# Redesigning a nanobody against a Fra a 1-2-like protein

The starting design is a nanobody (VHH) of 122 residues: QVQLVESGGGLVQAGASLRLSCAASGSTSGGEIRVYGWYRQAPGKQRELVAAIIAGNGNTNYADSVKGRFTISRDRAKNMVYLQMNSLKPEDTAVYYCNFVASGPKDSYYSWGQGTQVTVSS

Its target is the major strawberry allergen Fra a 1-2-like protein from Malania oleifera: MGVMRYSQENTSPVPPARFYRALIRDAHKLVPKLLPAATKSIEILQRVGGAHGTILLICFSDGKQAKHRFDAMDDEKYVCRYTLIEGEVLKSGIESIVYETKFEALADGGSICKRTVEVNATLGAEIQEEEIKASNERAEQLYKAVEAYLLENLTAYA

This is the structural model for those sequences.
């Protein structure tokens, strides 16, 4: 089994709690509002028997869809782990893509956001590195859009 | 780098008014200032937002506890940010800090002033 990991960090004056609530907890409402050209809607699908099994259906503006399953959410440590369980990229020998987002406090009241992507592929599968890079750039754009919103709306998610 | 210097703090009685000033000097390196803010920190408490003004459009944000009493404003020609504080209460006693947020090449960056003490006696 092939495993590839990618990581990125960002710092911000926005406190970790505010950023986590906006980017993670309220993403299904906030993301389509902030990035309507990329994301048409995010719908919460609920599975019977699991608080940490919530599935999101992401409908992109180009008509494609993806599903993410929440594996863990820790509102006190500002950590979210979720898995891509349905999407176009899974058609090419990729078994799963696992994402983790963690916010940590900085001494001055701001935050550091640590994002990781773990790609699990069938042994010998050929992975399109350009597609993973593009996905990471889209995640960065989302981070920046949410940060800008929080900076301009200083009481939001306080 | 932009440096911030607060002034105008002092001891006043409840119900009085006070105006804080924040002088900004220097220049941003590779970015634009997006937001100026006033924060405060009372003894034993965490630093909290008081008011902010968006540099580009002048829109303002206020903490609920100061709405209707405090006004943030900016004088672009003098590179000054002000906090007009009316109807002061003993609960407003704190060190007040001026701050800004600017765009950077990768991440936003920000700076804090040294703080000015405001004490409101009953």

Every structure and binding effect described here is a computational prediction, not a measurement. Residues are numbered sequentially along each chain, without an antibody numbering scheme.

The nanobody sits across a target strand, a helix and the adjoining loops. In its CDR3, K106 and D107 hydrogen-bond to the target strand from E9 to T11, and D107 forms a salt bridge with target K144. Binder S108 bonds to target E147, while binder V101 and Y110 rest against target P13. From CDR1, R34 and V35 meet the target helix at A148 and L151. Framework L49 and CDR2 residues A52 and N61 gather around target L154.

Each step changes the parent, meaning the best design so far, and is compared with it.

1. What happens when R34I and V35M in CDR1 are combined with K106T and D107Y in CDR3? Result: The variant ranks far lower, and the parent stays. It has no reliable modelled placement. Tyrosine cannot keep the salt bridge from binder D107 to target K144 and may be too bulky beside the strand, but any of the four changes could be responsible.

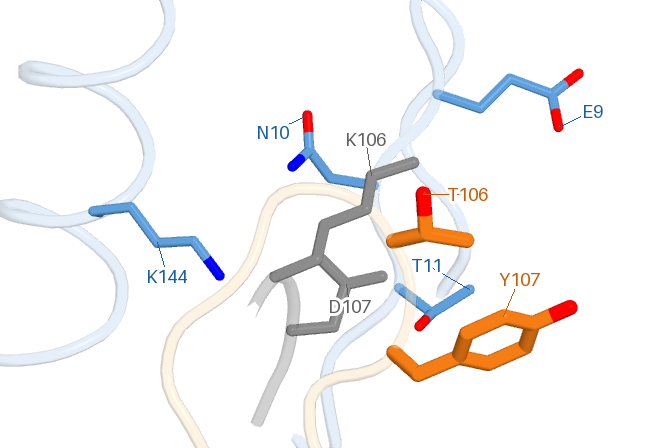
D107Y and K106T near target E9, N10, T11 and K144, with old side chains gray, new ones orange and target residues blue. Throughout, dashed lines are the polar contacts of just the one model drawn; some don't hold up in repeat predictions, and the text doesn't count them.

2. How does R34L fare alone? Result: It is predicted to bind better and becomes the parent. Arginine lay against target A148, whereas leucine only grazes target L151. A compact nonpolar side chain may suit this patch of helix, but so faint a contact does not really explain the gain.

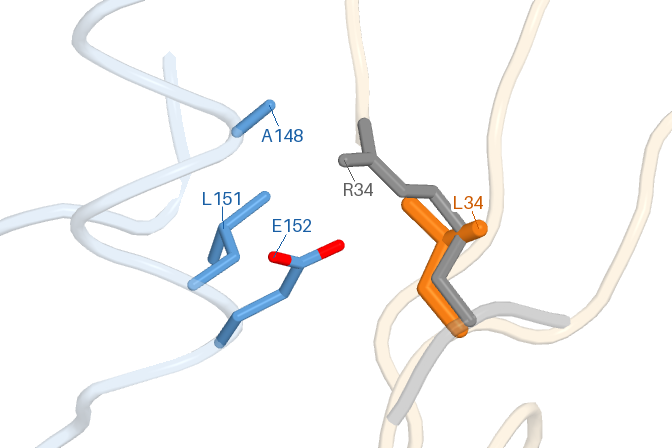
R34L beside target A148, L151 and E152.

3. What do V101L and D107W do in CDR3? Result: Predicted binding is far weaker, so neither is kept. Valine fitted against target P13 and L151, while aspartate bonded to target N10, T11 and K144. The variant's position is uncertain. Both side chains grow and a charge disappears, making crowding and lost polar bonds plausible causes.

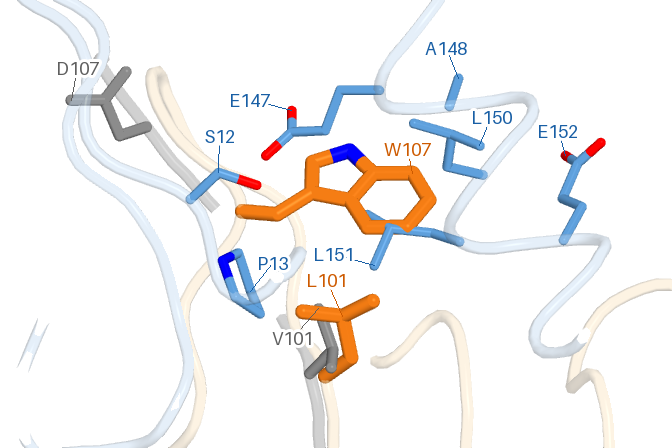
D107W and V101L overlaid on the parent's pose, with target residues including P13, E147 and L151.

4. Where does a design with Y36F, D107M, S108E and Y110S rank? Result: It scores far below the parent and is dropped. Binder Y36 in CDR1 had no lasting contact, but D107 held the target strand, and binder S108 and Y110 leaned on target P13. No dependable complex emerges, perhaps because so much of the contacting face of CDR3 changes at once.

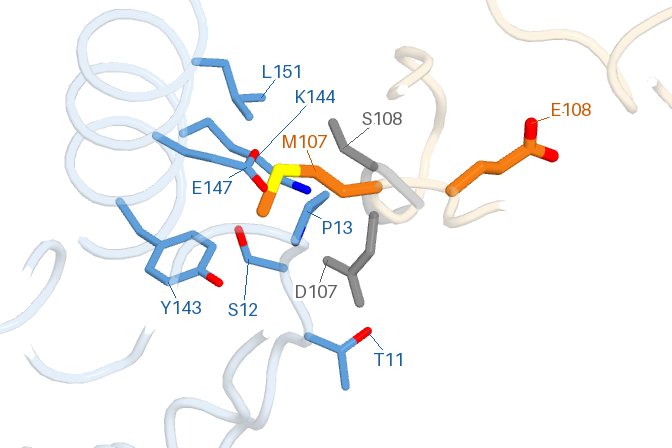
D107M and S108E overlaid on the parent's pose, near target T11, P13, K144 and E147.

5. What follows from N61H in CDR2 with Y109R in CDR3? Result: The calculation strongly disfavors the pair, and the parent stands. Asparagine lay against target L154 and bonded to its backbone, while tyrosine brushed target P13. Histidine may not reproduce that bond's geometry, or arginine may be unwelcome near proline. Without a trustworthy placement, neither idea can be checked.

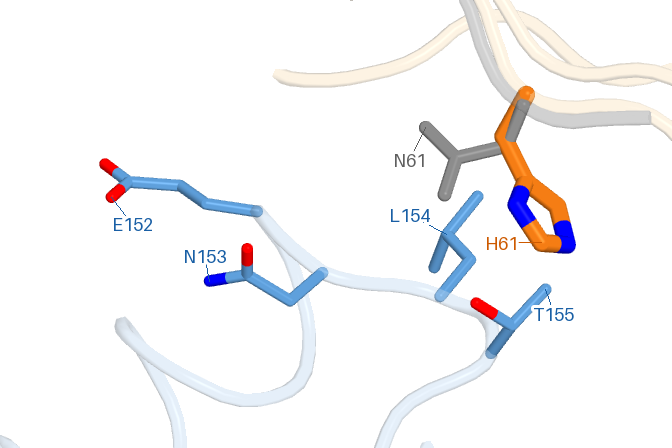
N61H overlaid on the parent's pose, with target E152, N153, L154 and T155.

6. What is the effect of E32T in CDR1? Result: It ranks lower and is set aside. The change removes a negative charge, but neither glutamate nor threonine touches the target consistently, so the contacts leave the loss unexplained.

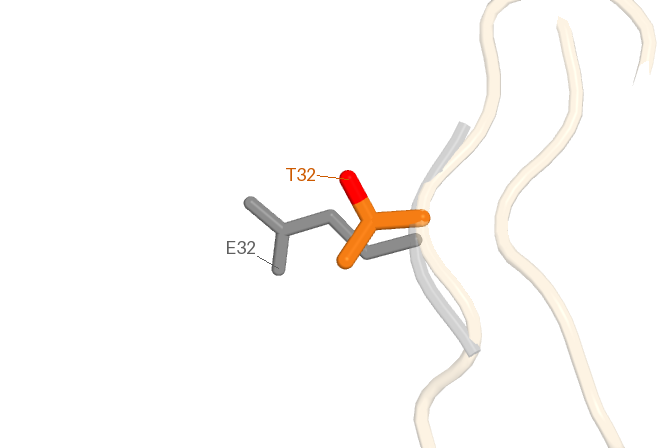
E32T, with no target residue close enough to draw.

7. How do Y109R and Y110F fare together in CDR3? Result: They are predicted to bind far worse and are not retained. Both tyrosines met target P13, binder Y109 only lightly. The variant adds a charge, removes a hydroxyl capable of hydrogen bonding, and cannot be placed reliably. Y109R also appears in step 5, but neither step isolates it.

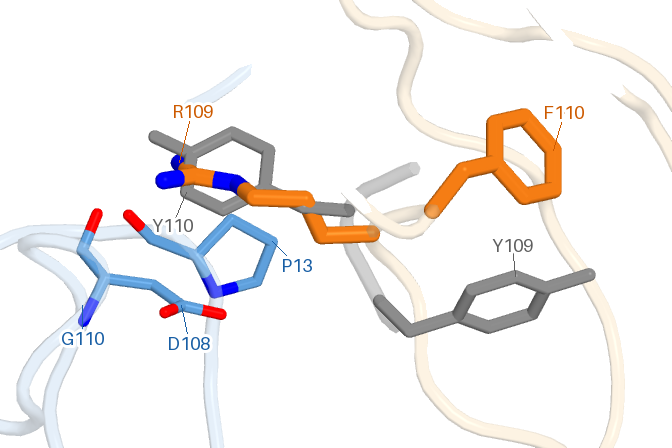
Y110F and Y109R overlaid on the parent's pose, with target P13, D108 and G110.

8. What comes of E32T and L34K in CDR1 with V101A and D107N in CDR3? Result: The design scores above the parent, and all four changes carry forward. Lysine lies along target L151 and forms a salt bridge with target E152. Alanine keeps target P13 but releases L151. Asparagine retains a bond to the backbone of target T11, giving up the salt bridge to K144. Binder T32 remains out of contact. Meanwhile, the backbones of binder G104, K106 and S108 gain bonds to target K144, N10 and T11 respectively, and binder A52 and N61 loosen their hold on target L154. A better seated CDR3 may outweigh that loss, though no single change can take the credit.

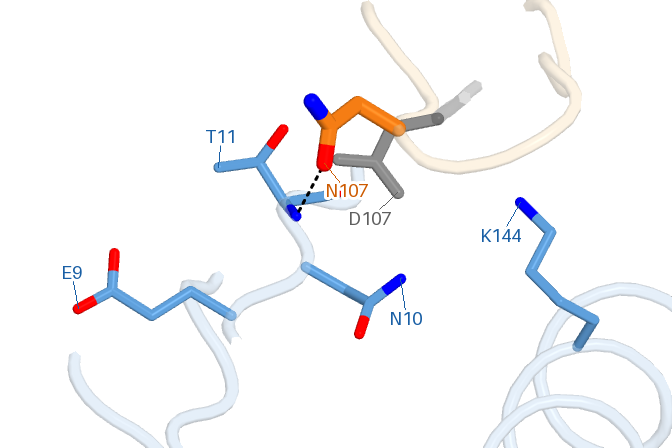
D107N beside target E9, N10, T11 and K144.

9. How does the new parent respond to A101S and N107T? Result: Predicted binding becomes far weaker, and both are discarded. The new contacts are uncertain. Serine brings a hydroxyl to where alanine met the nonpolar ring of target P13, and threonine replaces the amide bonded to target T11 with a shorter, branched side chain. Either could unsettle CDR3.

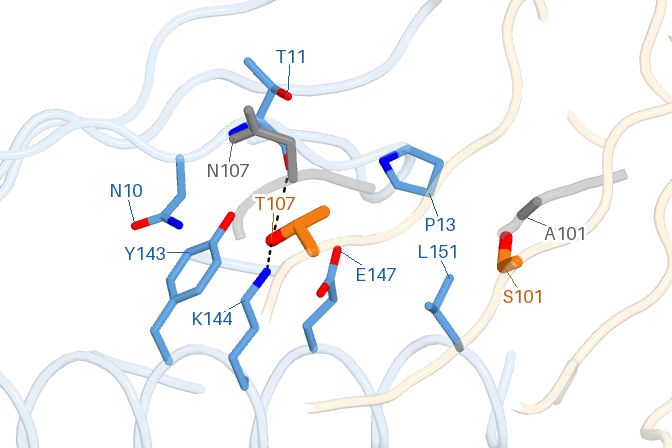
N107T and A101S among target residues including N10, T11, P13 and L151.

10. What about A52E in CDR2 with S103D in CDR3? Result: This pair ranks far lower, leaving the parent in place. Alanine lightly touched target L154, and serine skimmed target K144, E147 and L151. No clear arrangement is predicted for the variant. One acid near a leucine and another near a glutamate could both be costly.

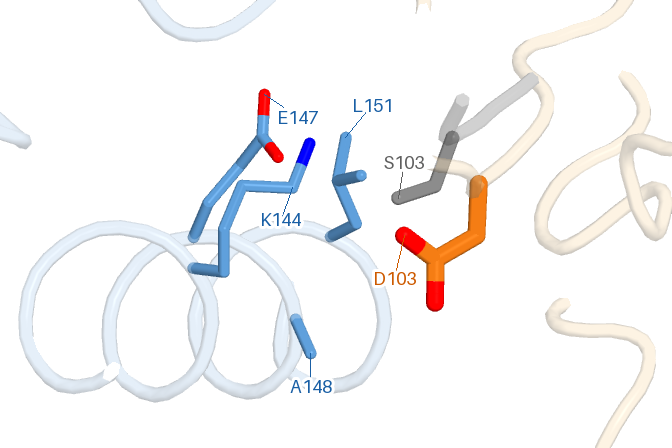
S103D overlaid on the parent's pose, with target K144, E147, A148 and L151.

11. What does S103D do by itself? Result: It is disfavored by the calculation and is not kept. Where serine made only glancing contact, aspartate gains a salt bridge with target K144 but also sits near the negative target E147. Repulsion, or the cost of shedding water, may outweigh the new attraction. The larger drop in step 10 suggests that A52E adds harm there.

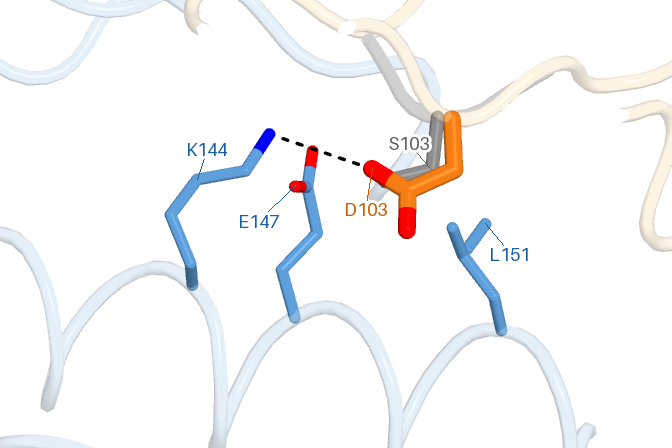
S103D beside target K144, E147 and L151.

12. How does V35F in CDR1, paired with Y110L in CDR3, compare? Result: It scores far below the parent and goes no further. Valine rested on target L151, and tyrosine on target P13 and D108. Phenylalanine may overfill the first site, while leucine offers neither ring nor hydroxyl at the second. The modelled complex is too uncertain to tell.

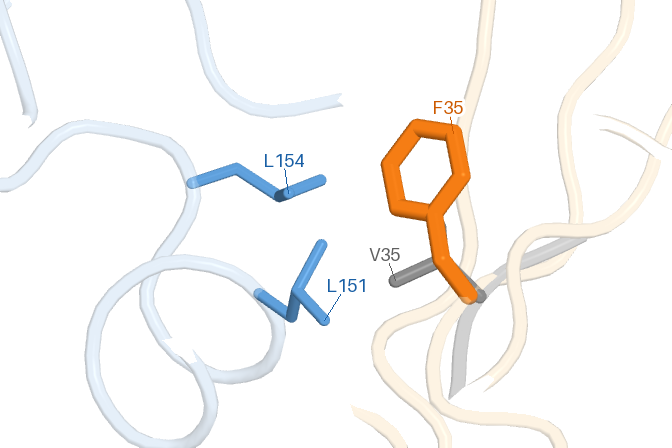
V35F overlaid on the parent's pose, with target L151 and L154.

13. What happens with K34Y in CDR1 and Y110Q in CDR3? Result: Predicted binding is far stronger, and this design becomes the parent. Glutamine keeps the contacts with target P13 and D108 and adds hydrogen bonds to both the backbone and side chain of that aspartate, a good match for a flexible amide. Binder Y34 makes no lasting contact, so lysine's salt bridge to target E152 is lost. However, binder I33 now settles against target A148 and E152, and binder L49 against target L154. Either the new bonds or this repacking could drive the gain.

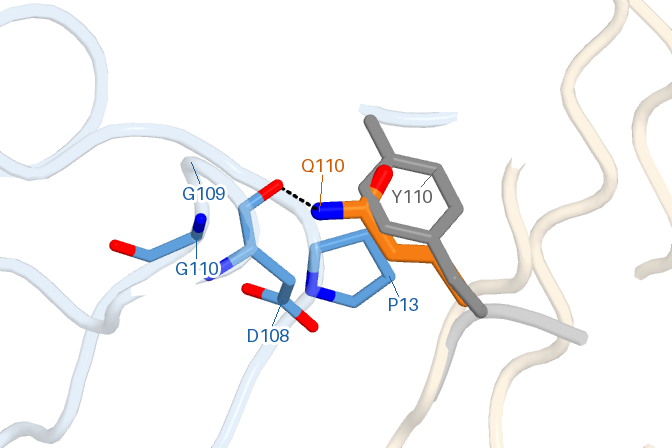
Y110Q beside target P13, D108, G109 and G110.

14. What do G104K and S108N do to CDR3? Result: The variant is predicted to bind far worse, so the parent stays. Glycine's backbone bonded to target K144, while serine linked target T11, K144 and E147 through hydrogen bonds and lay against P13. No reliable placement is found. Larger side chains may not fit where the loop runs so close to both strand and helix.

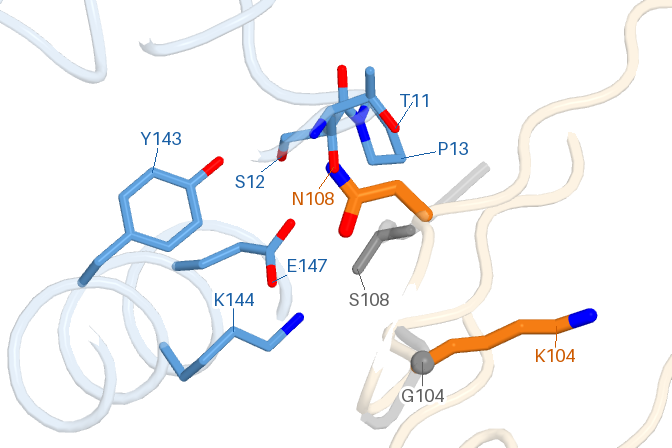
S108N and G104K overlaid on the parent's pose, near target T11, P13, K144 and E147.

15. How do A52G and N61S in CDR2 fare with S103D and S108T in CDR3? Result: Together they rank far lower and are dropped. In the parent, A52 and N61 again hold target L154, with N61 bonding to the backbone of target E152 and L154. The smaller glycine and serine merely brush that leucine. Aspartate only skims target E147 and L151. Threonine keeps target P13 and E147 but loses serine's bonds to T11 and K144, and binder N107 no longer sits snugly on target T11. The loss probably reflects thinner contact in both loops.

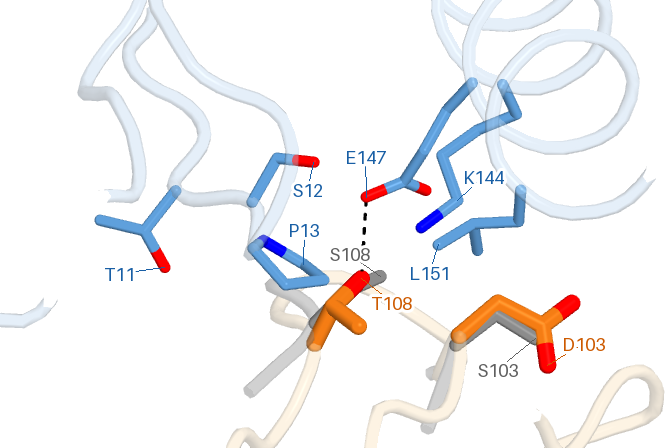
S108T and S103D near target T11, P13, K144, E147 and L151.

16. Where do Y34R, A101L, N107S and Q110Y leave the design? Result: It scores far below the parent, which is retained. Arginine gains a salt bridge with target E152, leucine reaches target L151, and binder K106 adds a backbone bond to target T11. Against that, tyrosine loses glutamine's bonds to target D108, and serine keeps only part of asparagine's hold on target T11. Binder I33 leaves the helix, and binder V35 leaves target L154. The added contacts appear to be worth less than those surrendered.

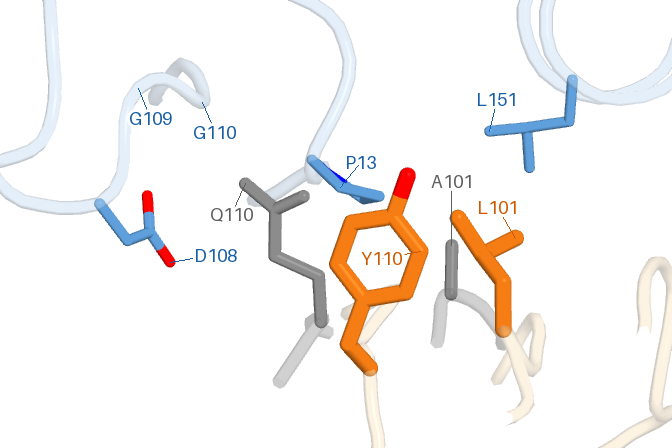
Q110Y and A101L with target P13, D108, G109, G110 and L151.

17. What is the effect of V35L in CDR1 with G104D in CDR3? Result: The pair is strongly disfavored by the calculation and is not adopted. Leucine meets target L151, whereas valine met L154. Aspartate only grazes target K144 despite their opposite charges, and the backbone bonds from binder positions 104 and 106 to that lysine disappear. Glycine may permit the loop shape those bonds require, although V35L could share the blame.

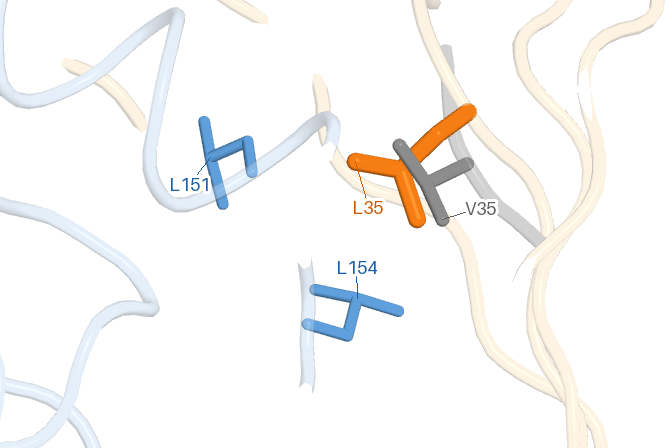
V35L beside target L151 and L154.

18. How does S108D fare alone? Result: It is predicted to bind far worse, and serine stays. The variant has no dependable placement, and here a single change is responsible. Serine bonded to target T11, K144 and E147. Aspartate is larger, lacks the hydroxyl donor and would bring a negative charge toward target E147, which likely disrupts that network.

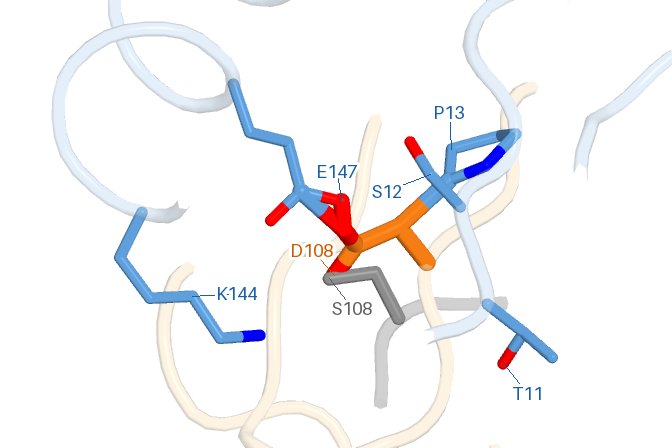
S108D with target T11, S12, P13, K144 and E147.

The best design comes from step 13 and ranks far higher than the start, with a confidently predicted interface. It differs from the start by E32T, R34Y, V101A, D107N and Y110Q.

Final sequence: QVQLVESGGGLVQAGASLRLSCAASGSTSGGTIYVYGWYRQAPGKQRELVAAIIAGNGNTNYADSVKGRFTISRDRAKNMVYLQMNSLKPEDTAVYYCNFAASGPKNSYQSWGQGTQVTVSS

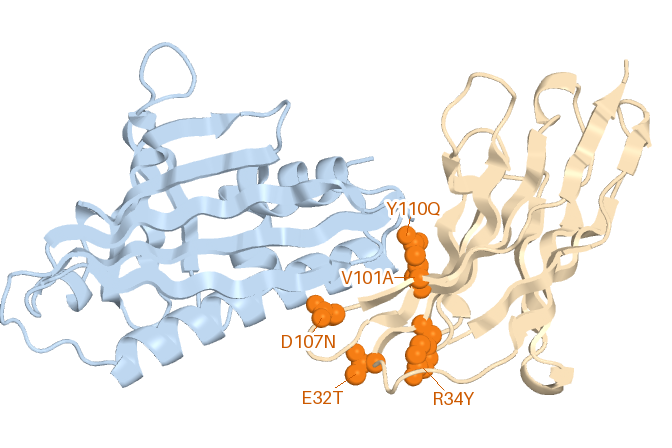
The whole final complex, with the target pale blue, the binder pale orange and side chains that differ from the start as orange spheres.

For this target, the predictions favor a CDR3 that bridges strand and helix through backbone bonds and neutral polar side chains. Binder S108 has the most direct support, linking target T11, K144 and E147. Evidence from combined changes favors glycine at binder position 104, asparagine at 107 against target T11, a small nonpolar residue at 101 against target P13, and glutamine at 110 bonding to target D108. Binder K106 adds bonds to the strand and a salt bridge with target E140.

At the end of the target helix, the predictions favor modest nonpolar side chains: binder I33 and I54 against target E152, and binder V35, L49 and A52 around target L154, with binder N61 bonding to the nearby target backbone. Binder position 34 needs no steady contact of its own.

The calculation disfavors aspartate at binder positions 103 and 108, near target E147. It also disfavors the combinations that put bulky residues at binder 107, enlarge 35 or 104, or place leucine at 101. An extra salt bridge does not ensure stronger predicted binding, particularly when it comes with a nearby like charge or at the cost of existing hydrogen bonds.